Our target is an SH3 domain-containing protein from Paracoccaceae, possibly just one domain of it. The site spans helices, strands and a loop, and mixes hydrophobic side chains with charged ones.

Here is the target: MSASAVMAEVTTPQPGTQERGDILDAVRVMVGYDLGGPIEFTGVGLQIENGFGFVQATATRPGGLAINIDETPLVLRDGISPDFIDGTSVQAFITQAGGDWYVHAYAVGATDVWWIGDPYCTDYAAFLPEQAC

And here is our starting binder, a nanobody: EVQLQESGGGLVQAGGSLRLSCAASGRIDDDWSMGWFRQAPGKEREFVAEIRWSDDSTYYADSVKGRFTISRDNAKNTVYLQMNSLKPEDTAVYYCAARRIRGVMIFYWGQGTQVTVSS

Co-folded model of the target and the binder:
Amino acid sequence: MSASAVMAEVTTPQPGTQERGDILDAVRVMVGYDLGGPIEFTGVGLQIENGFGFVQATATRPGGLAINIDETPLVLRDGISPDFIDGTSVQAFITQAGGDWYVHAYAVGATDVWWIGDPYCTDYAAFLPEQAC
Amino acid sequence: EVQLQESGGGLVQAGGSLRLSCAASGRIDDDWSMGWFRQAPGKEREFVAEIRWSDDSTYYADSVKGRFTISRDNAKNTVYLQMNSLKPEDTAVYYCAARRIRGVMIFYWGQGTQVTVSS
Repeated sequence: MSASAVMAEVTTPQPGTQERGDILDAVRVMVGYDLGGPIEFTGVGLQIENGFGFVQATATRPGGLAINIDETPLVLRDGISPDFIDGTSVQAFITQAGGDWYVHAYAVGATDVWWIGDPYCTDYAAFLPEQAC
Repeated sequence: EVQLQESGGGLVQAGGSLRLSCAASGRIDDDWSMGWFRQAPGKEREFVAEIRWSDDSTYYADSVKGRFTISRDNAKNTVYLQMNSLKPEDTAVYYCAARRIRGVMIFYWGQGTQVTVSS
């Protein structure tokens, strides 16, 4: 007997699981490219459903130490003014392909709530406030 | 949307060379960069090289500096990775990536091309 078609639920991979580690490692690759390593995450929010997901976190140096924005690749390599970088908060939309997670879109130090609404409603509506979509 | 197609992977002996290409559909302009990541079996995907579209600035992972060279052909929206002095440790699936580097970082990934370096 096949199960009835059940809508997939948003789930939160628990600390210590390989899936959570794989997801955070994928995000860490991108954030590390922007902020320089080493990167640790605090305040992690992570939700996934049907091969899509949304991560919120704060990036720090080991021991929870603050990251000096002026010394990061975002400023030194990419020429982004520190005035447009509001701390090291991270939001990332992730997607799964071939069993591996990768980052679709993200921002570090965003000065607005960029992840709410279009174009993310197509695949990521489950992670957004109902009225945003 | 941007779609990316890698080519040029294959089997090569240690010490050899290989050139990867990645063509992007759609327009890539000064707010963009293109580059390469790679993923070996059982390892995390890691950054390899990137070229910035606005001024041809390049960046490399320490593990490939001096051996790999990234370049581009703007007219063809194509990036190249010249890989010299290849080592077995370079064996991986190589993924082309394109990203917009202003504000929200949006990534587009290719399907990957296998590079295998035999000793």

Numbering runs sequentially along each chain, with no antibody scheme. All the structures are modeled, so take every effect on binding as a prediction, not a measurement.

At the outset, the binder's framework residues F37, F47 and W109 cover the target's V29, M30, Y33 and Y102. CDR2 reaches the target's Y33, R77 and D78, while CDR3 runs along the strand carrying the target's H104 and Y106. A script picks substitutions in the binder, each time working from the best design so far, which we'll call the parent.

## Design 1: positions 31 and 105

Introducing D to T at position 31 and M to I at position 105 lowers the predicted affinity. In the parent, D31 in CDR1 has no lasting target contact, while M105 in CDR3 rests against the target's Y106 and shares a backbone hydrogen bond with it. The variant cannot be placed reliably, and we can't blame either substitution alone.

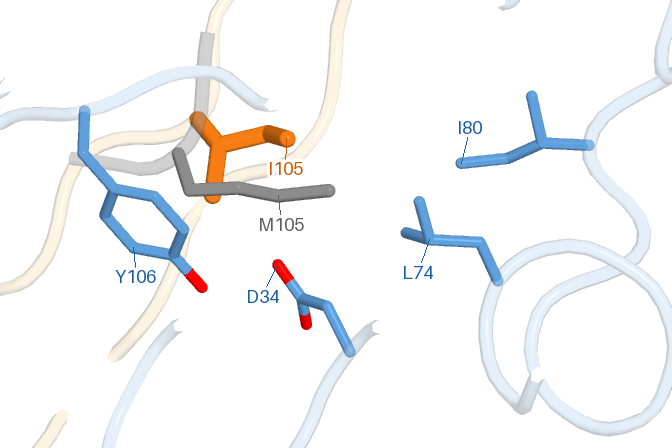
M to I at position 105, overlaid on the parent's pose near target L74 and Y106, with the old side chain gray, the new one orange and target residues blue. Dashes in these pictures mark polar contacts in a single prediction; the description keeps to bonds found in a majority of the models.

## Design 2: position 101

In the model, I to T at position 101 appears to have no real effect on binding. This CDR3 isoleucine only grazes the target's I80, and threonine just brushes I80 and D78. There is probably little to lose here. The parent stays.

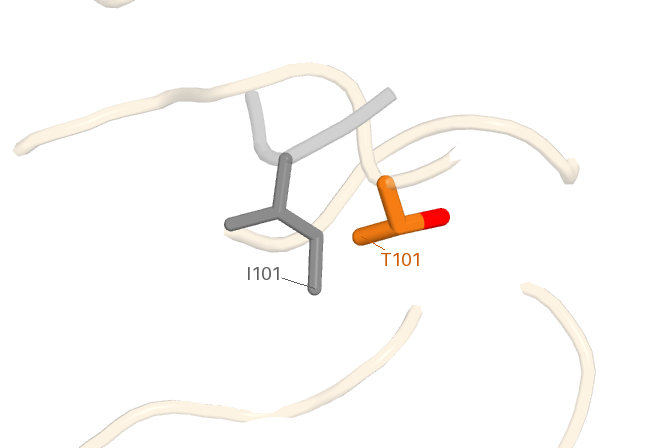
I to T at position 101, with no target residue near enough to draw.

## Design 3: position 52

With R to E at position 52, the binder is expected to bind less tightly. The CDR2 arginine lies against the target's D78 and hydrogen-bonds to the backbone of R77 and D78. Glutamate gives no trustworthy pose, plausibly because it cannot donate those bonds and brings negative charge toward D78.

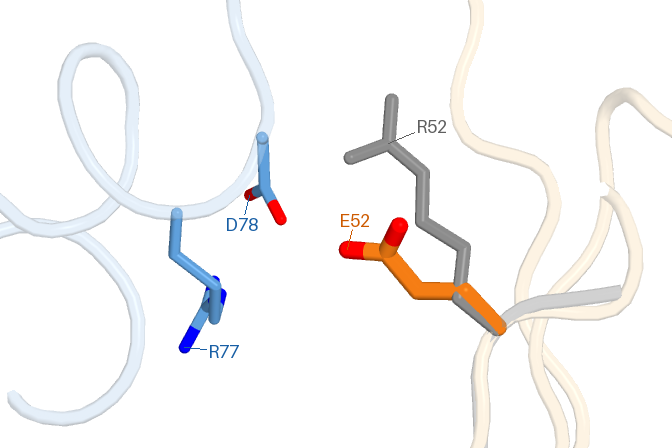
R to E at position 52, overlaid on the parent's pose beside target R77 and D78.

## Design 4: positions 50 and 105

Next, E to Y at position 50 with M to W at position 105: likely a poorer binder than the parent, by prediction. E50 in CDR2 hydrogen-bonds to the target's Y33, and M105 touches the target's Y106. Both replacements are bulky, and the binder's placement becomes uncertain. Either might crowd the interface.

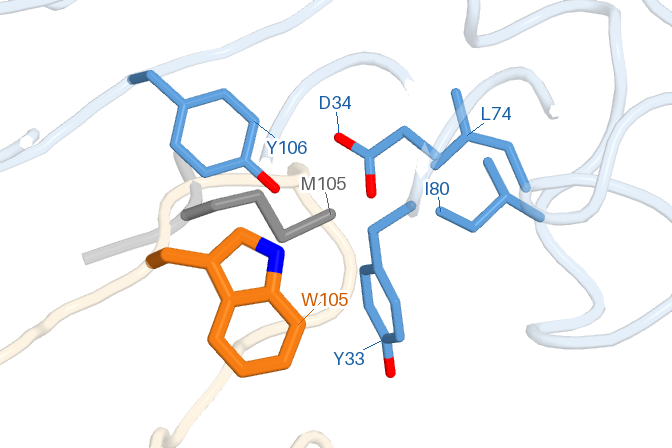
M to W at position 105, with target Y33, L74 and Y106.

## Design 5: positions 105 and 106

The computed outcome of M to I at position 105 with I to E at position 106 is a gain in binding. I105 keeps methionine's contacts with the target's Y106 and also reaches L74. At binder position 106, isoleucine only skims the target's H104 and A105, whereas glutamate hydrogen-bonds to Y120.

Either could help. The same I105 appears in design 1, so its partner substitution evidently matters. We carry both forward in a new parent.

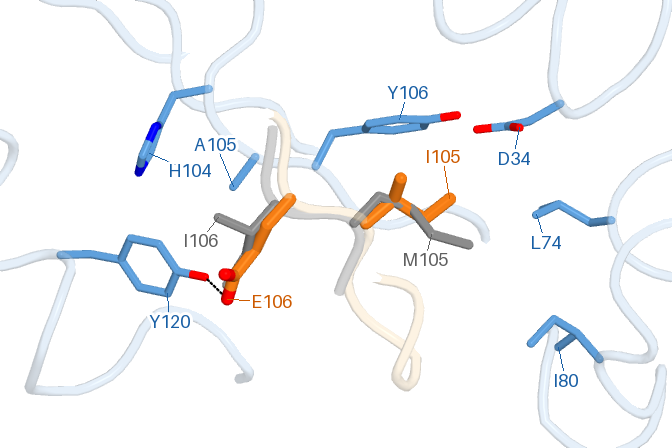
M to I at position 105 and I to E at position 106, with target L74, Y106 and Y120.

## Design 6: position 104

Introducing V to M at position 104 sharply lowers the predicted affinity. This CDR3 valine sits against the target's W114. Methionine is also hydrophobic, yet yields no dependable pose, so perhaps the spot needs a short, branched shape.

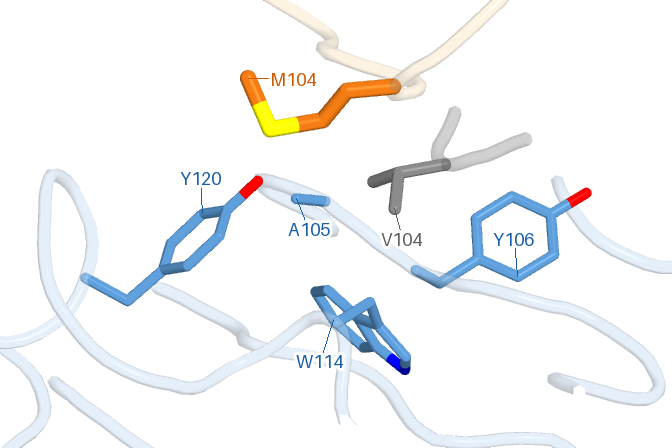
V to M at position 104, overlaid on the parent's pose near target Y106 and W114.

## Design 7: position 52

R to Q at position 52 appears to leave modeled binding about the same. In this parent, arginine forms a salt bridge with the target's D78 but also presses against the like-charged R77. Glutamine hydrogen-bonds to D78, and the binder's E50 gains a salt bridge with R77. The trade seems even, suggesting that positive charge is optional here. We keep the parent.

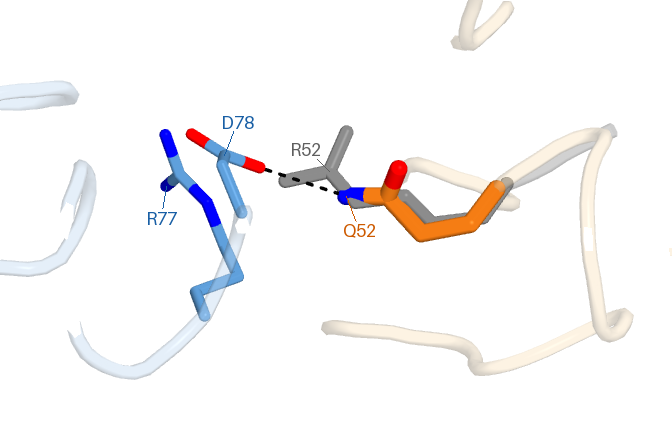
R to Q at position 52, beside target R77 and D78.

## Design 8: position 106

With E to D at position 106, the binder is expected to bind far less tightly. Aspartate keeps the charge but is a carbon shorter, and no convincing pose emerges. It may fall short of the target's Y120, glutamate's hydrogen-bond partner.

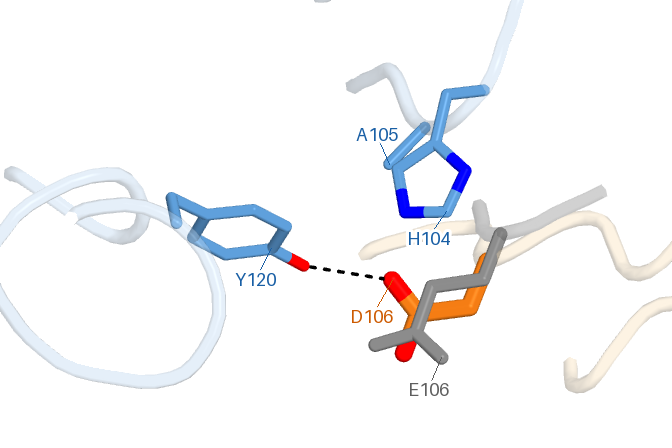
E to D at position 106, with target H104, A105 and Y120.

## Design 9: positions 52 and 99

Now R to K at position 52 with R to N at position 99: the prediction is a much poorer binder than the parent. Both arginines form salt bridges with the target's D78, and R99 in CDR3 also pairs with D34 and leans on Y33. The shorter replacements may miss these partners, but the pose is unreliable and we can't separate their effects.

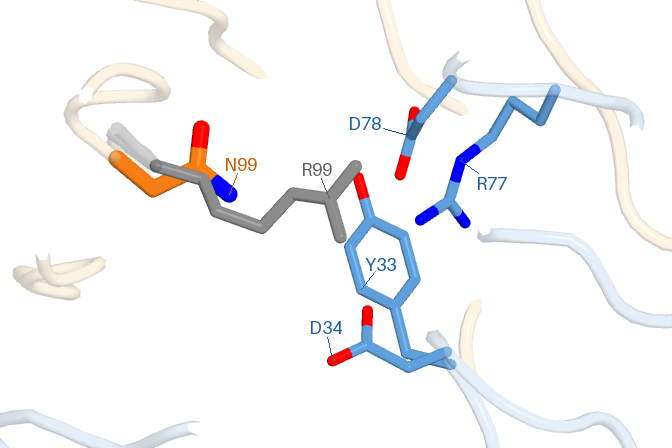
R to N at position 99, with target Y33, D34, R77 and D78.

## Design 10: position 105

The computed outcome of I to L at position 105 is a large loss of binding. Isoleucine fits against the target's L74 and Y106, while leucine leaves the complex unresolved. The two differ only in where they branch, so shape probably matters beyond hydrophobicity.

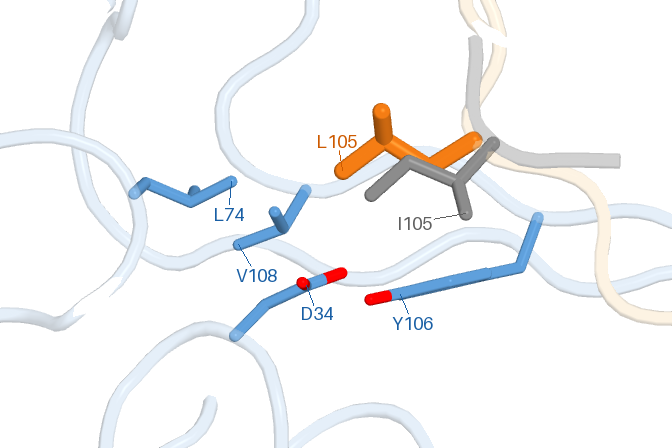
I to L at position 105, with target L74 and Y106.

## Design 11: position 99

Introducing R to S at position 99 lowers the predicted affinity. Arginine's contacts with the target's Y33, D34 and D78 disappear, and the binder shifts. Serine only brushes the target's V113 and W115, and the binder's W109 loses its contact with target Y102. The long side chain may help hold the binder in position.

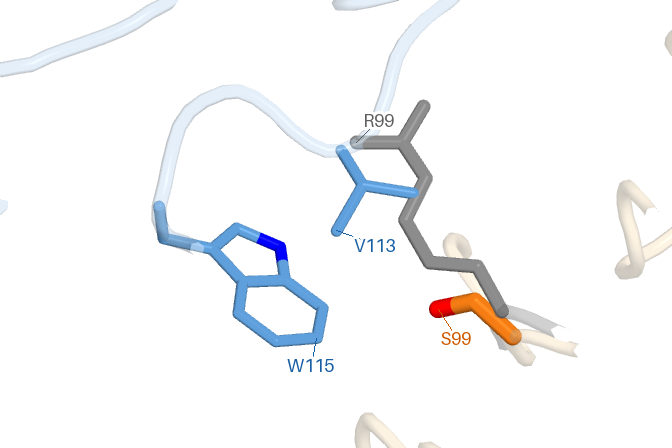
R to S at position 99, with the parent overlaid on the new pose near target V113 and W115.

## Design 12: position 99

R to W at position 99 appears to impair modeled binding severely, leaving no credible pose. Tryptophan has bulk, but it is rigid and uncharged. Between the target's Y33 and its aspartates, a long, flexible, polar side chain seems the better match.

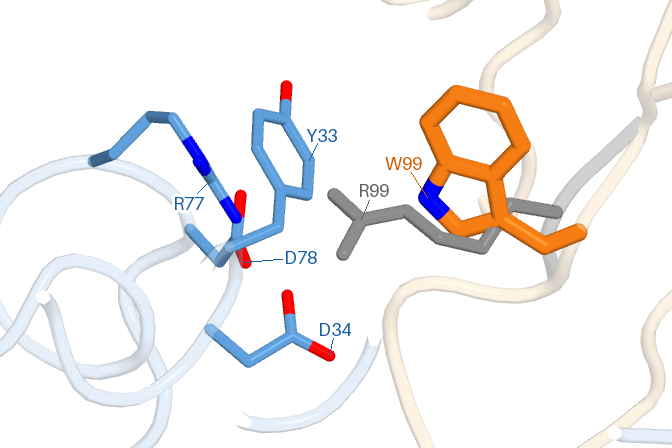
R to W at position 99, overlaid on the parent's pose near target Y33, D34 and D78.

## Design 13: position 106

With E to W at position 106, the binder is expected to bind much less tightly. A large ring replaces the carboxylate that bonds to the target's Y120, and the model cannot settle on a placement. Crowding is one possibility.

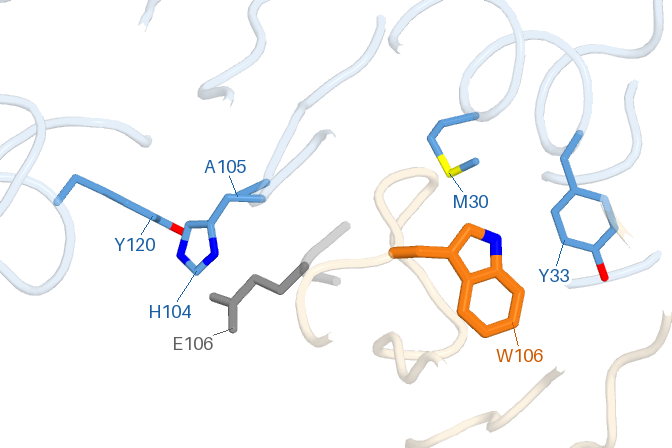
E to W at position 106, overlaid on the parent's pose near target H104, A105 and Y120.

## Design 14: position 106

Then E to L at position 106: likely a far poorer binder than the parent, according to the model, which finds no firm pose. Leucine is close to glutamate in size but cannot hydrogen-bond to the target's Y120. With aspartate and tryptophan, this suggests that both length and polarity count, although the starting design does dock with isoleucine here.

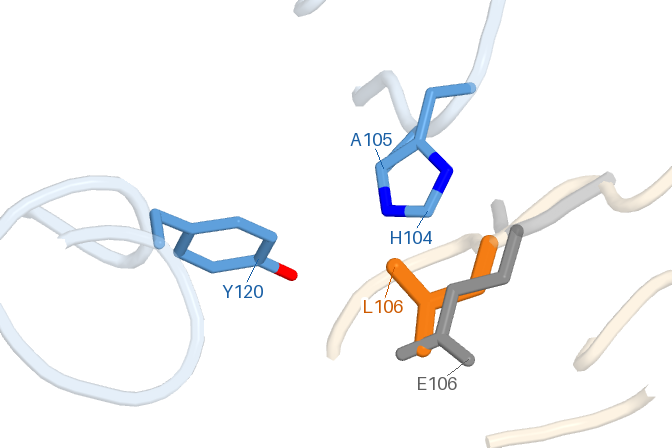
E to L at position 106, with target H104, A105 and Y120.

## Design 15: position 107

The computed outcome of F to I at position 107 is a gain in binding. This CDR3 phenylalanine touches the target's M30, V103, H104 and Y106. Isoleucine no longer lies against H104, but keeps the backbone hydrogen bond to it and the other contacts. A smaller hydrophobic group may sit more comfortably.

Meanwhile, the binder's R99 trades its salt bridge with target D78 for a hydrogen bond to target Y106. The binder's E106 loses its bond to target Y120, so that bond cannot fully explain the preference for glutamate. This becomes the parent.

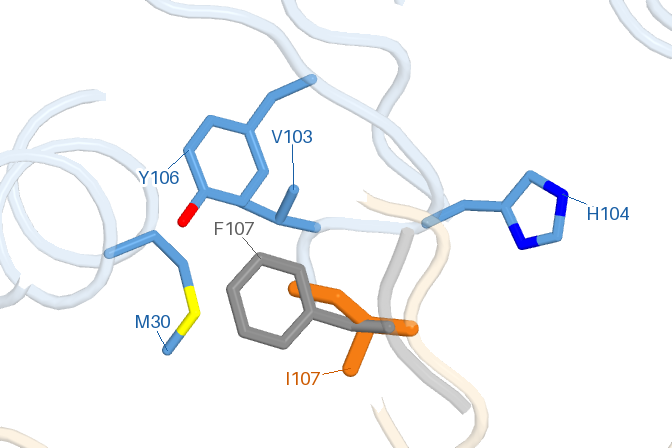
F to I at position 107, with target M30, V103, H104 and Y106.

## Design 16: position 52

Introducing R to W at position 52 lowers the predicted affinity. Tryptophan removes the like-charge clash with the target's R77, but merely rests against D78 where arginine makes a salt bridge. Recalling glutamine and glutamate, we can infer that this position does best with a polar bond to D78.

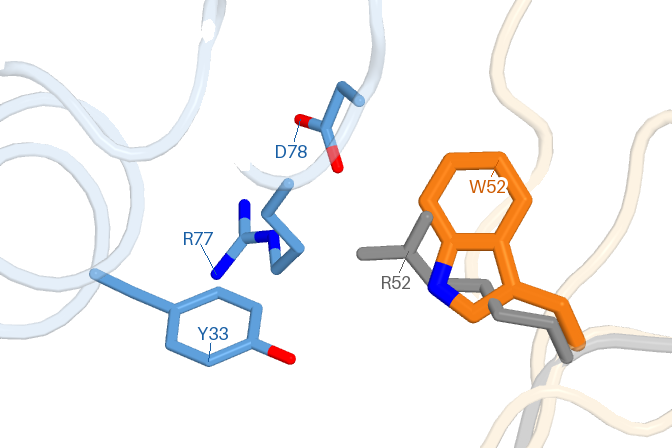
R to W at position 52, with target Y33, R77 and D78.

## Design 17: position 33

S to A at position 33 appears to improve modeled binding greatly. Neither side chain at this CDR1 position makes a lasting target contact, and the binder's R99 even loses its salt bridge with target D34. The contacts don't explain the gain, though dropping the hydroxyl might help the binder's own loops settle. We carry alanine forward.

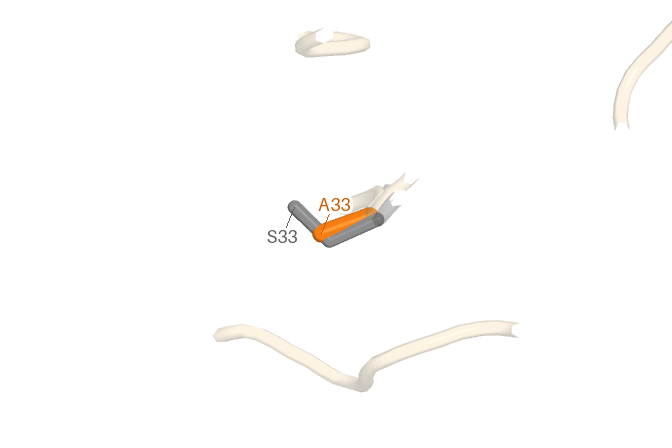
S to A at position 33, with no target residue near enough to draw.

## Design 18: position 59

With Y to R at position 59, the binder is expected to bind far less tightly. This CDR2 tyrosine lies against the target's R77. Arginine touches R77 too, along with target Y33, but sets positive charge beside positive charge. That repulsion probably outweighs the changes elsewhere, as the binder's R99 regains its salt bridge with target D34 and its R52 no longer sits close to R77.

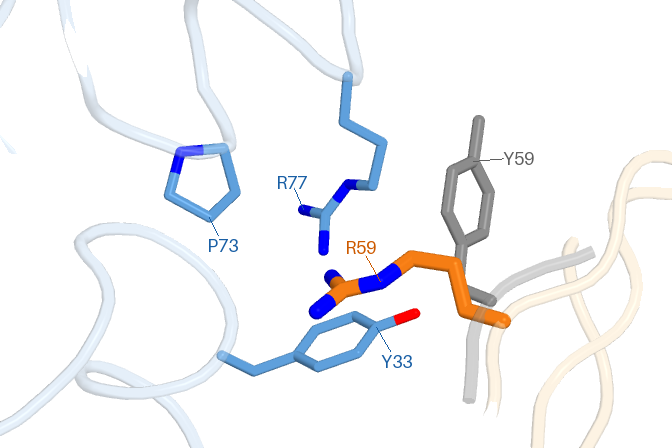
Y to R at position 59, with target Y33, P73 and R77.

## What this target wants

The best overall is design 17, with a confidently modeled interface and a predicted affinity far above the start. It carries S to A at position 33, M to I at 105, I to E at 106 and F to I at 107.

Here is its sequence: EVQLQESGGGLVQAGGSLRLSCAASGRIDDDWAMGWFRQAPGKEREFVAEIRWSDDSTYYADSVKGRFTISRDNAKNTVYLQMNSLKPEDTAVYYCAARRIRGVIEIYWGQGTQVTVSS

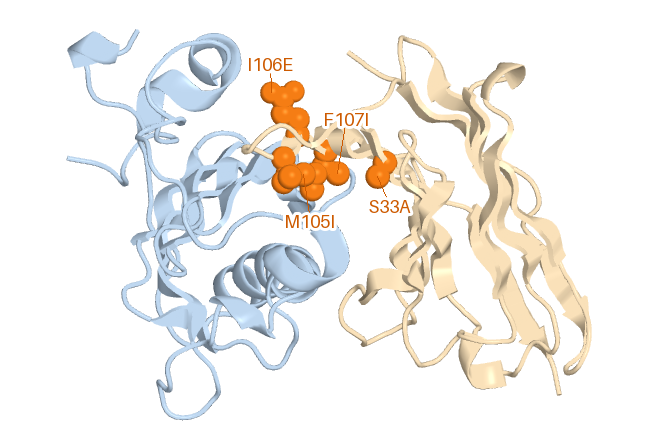
The final complex, with the target pale blue, the binder pale orange and side chains that differ from the start as orange spheres.

The predictions favor a CDR3 that makes backbone hydrogen bonds to the target's H104 and Y106, using compact, beta-branched side chains: V104 against target W114, I105 against target Y106, and I107 against target M30, V103 and Y106. The framework's F37, R45, F47 and W109, never varied here, cover the target's V29, M30, Y33 and Y102.

Around that core, the models favor a long arginine at binder position 99, reaching target Y33 and Y106. In CDR2, they keep E50 bonded to target Y33, accept arginine or glutamine at 52 facing D78, and prefer a neutral aromatic at 59 against R77. They also favor glutamate at binder position 106 and alanine at 33, for reasons the final contacts don't reveal.

They disfavor negative charge facing the target's D78, added positive charge beside its R77, and tryptophan at binder positions 52, 99 or 106. And be wary of conservative-looking swaps in CDR3: methionine at 104, leucine at 105 and aspartate at 106 each bring a large predicted loss.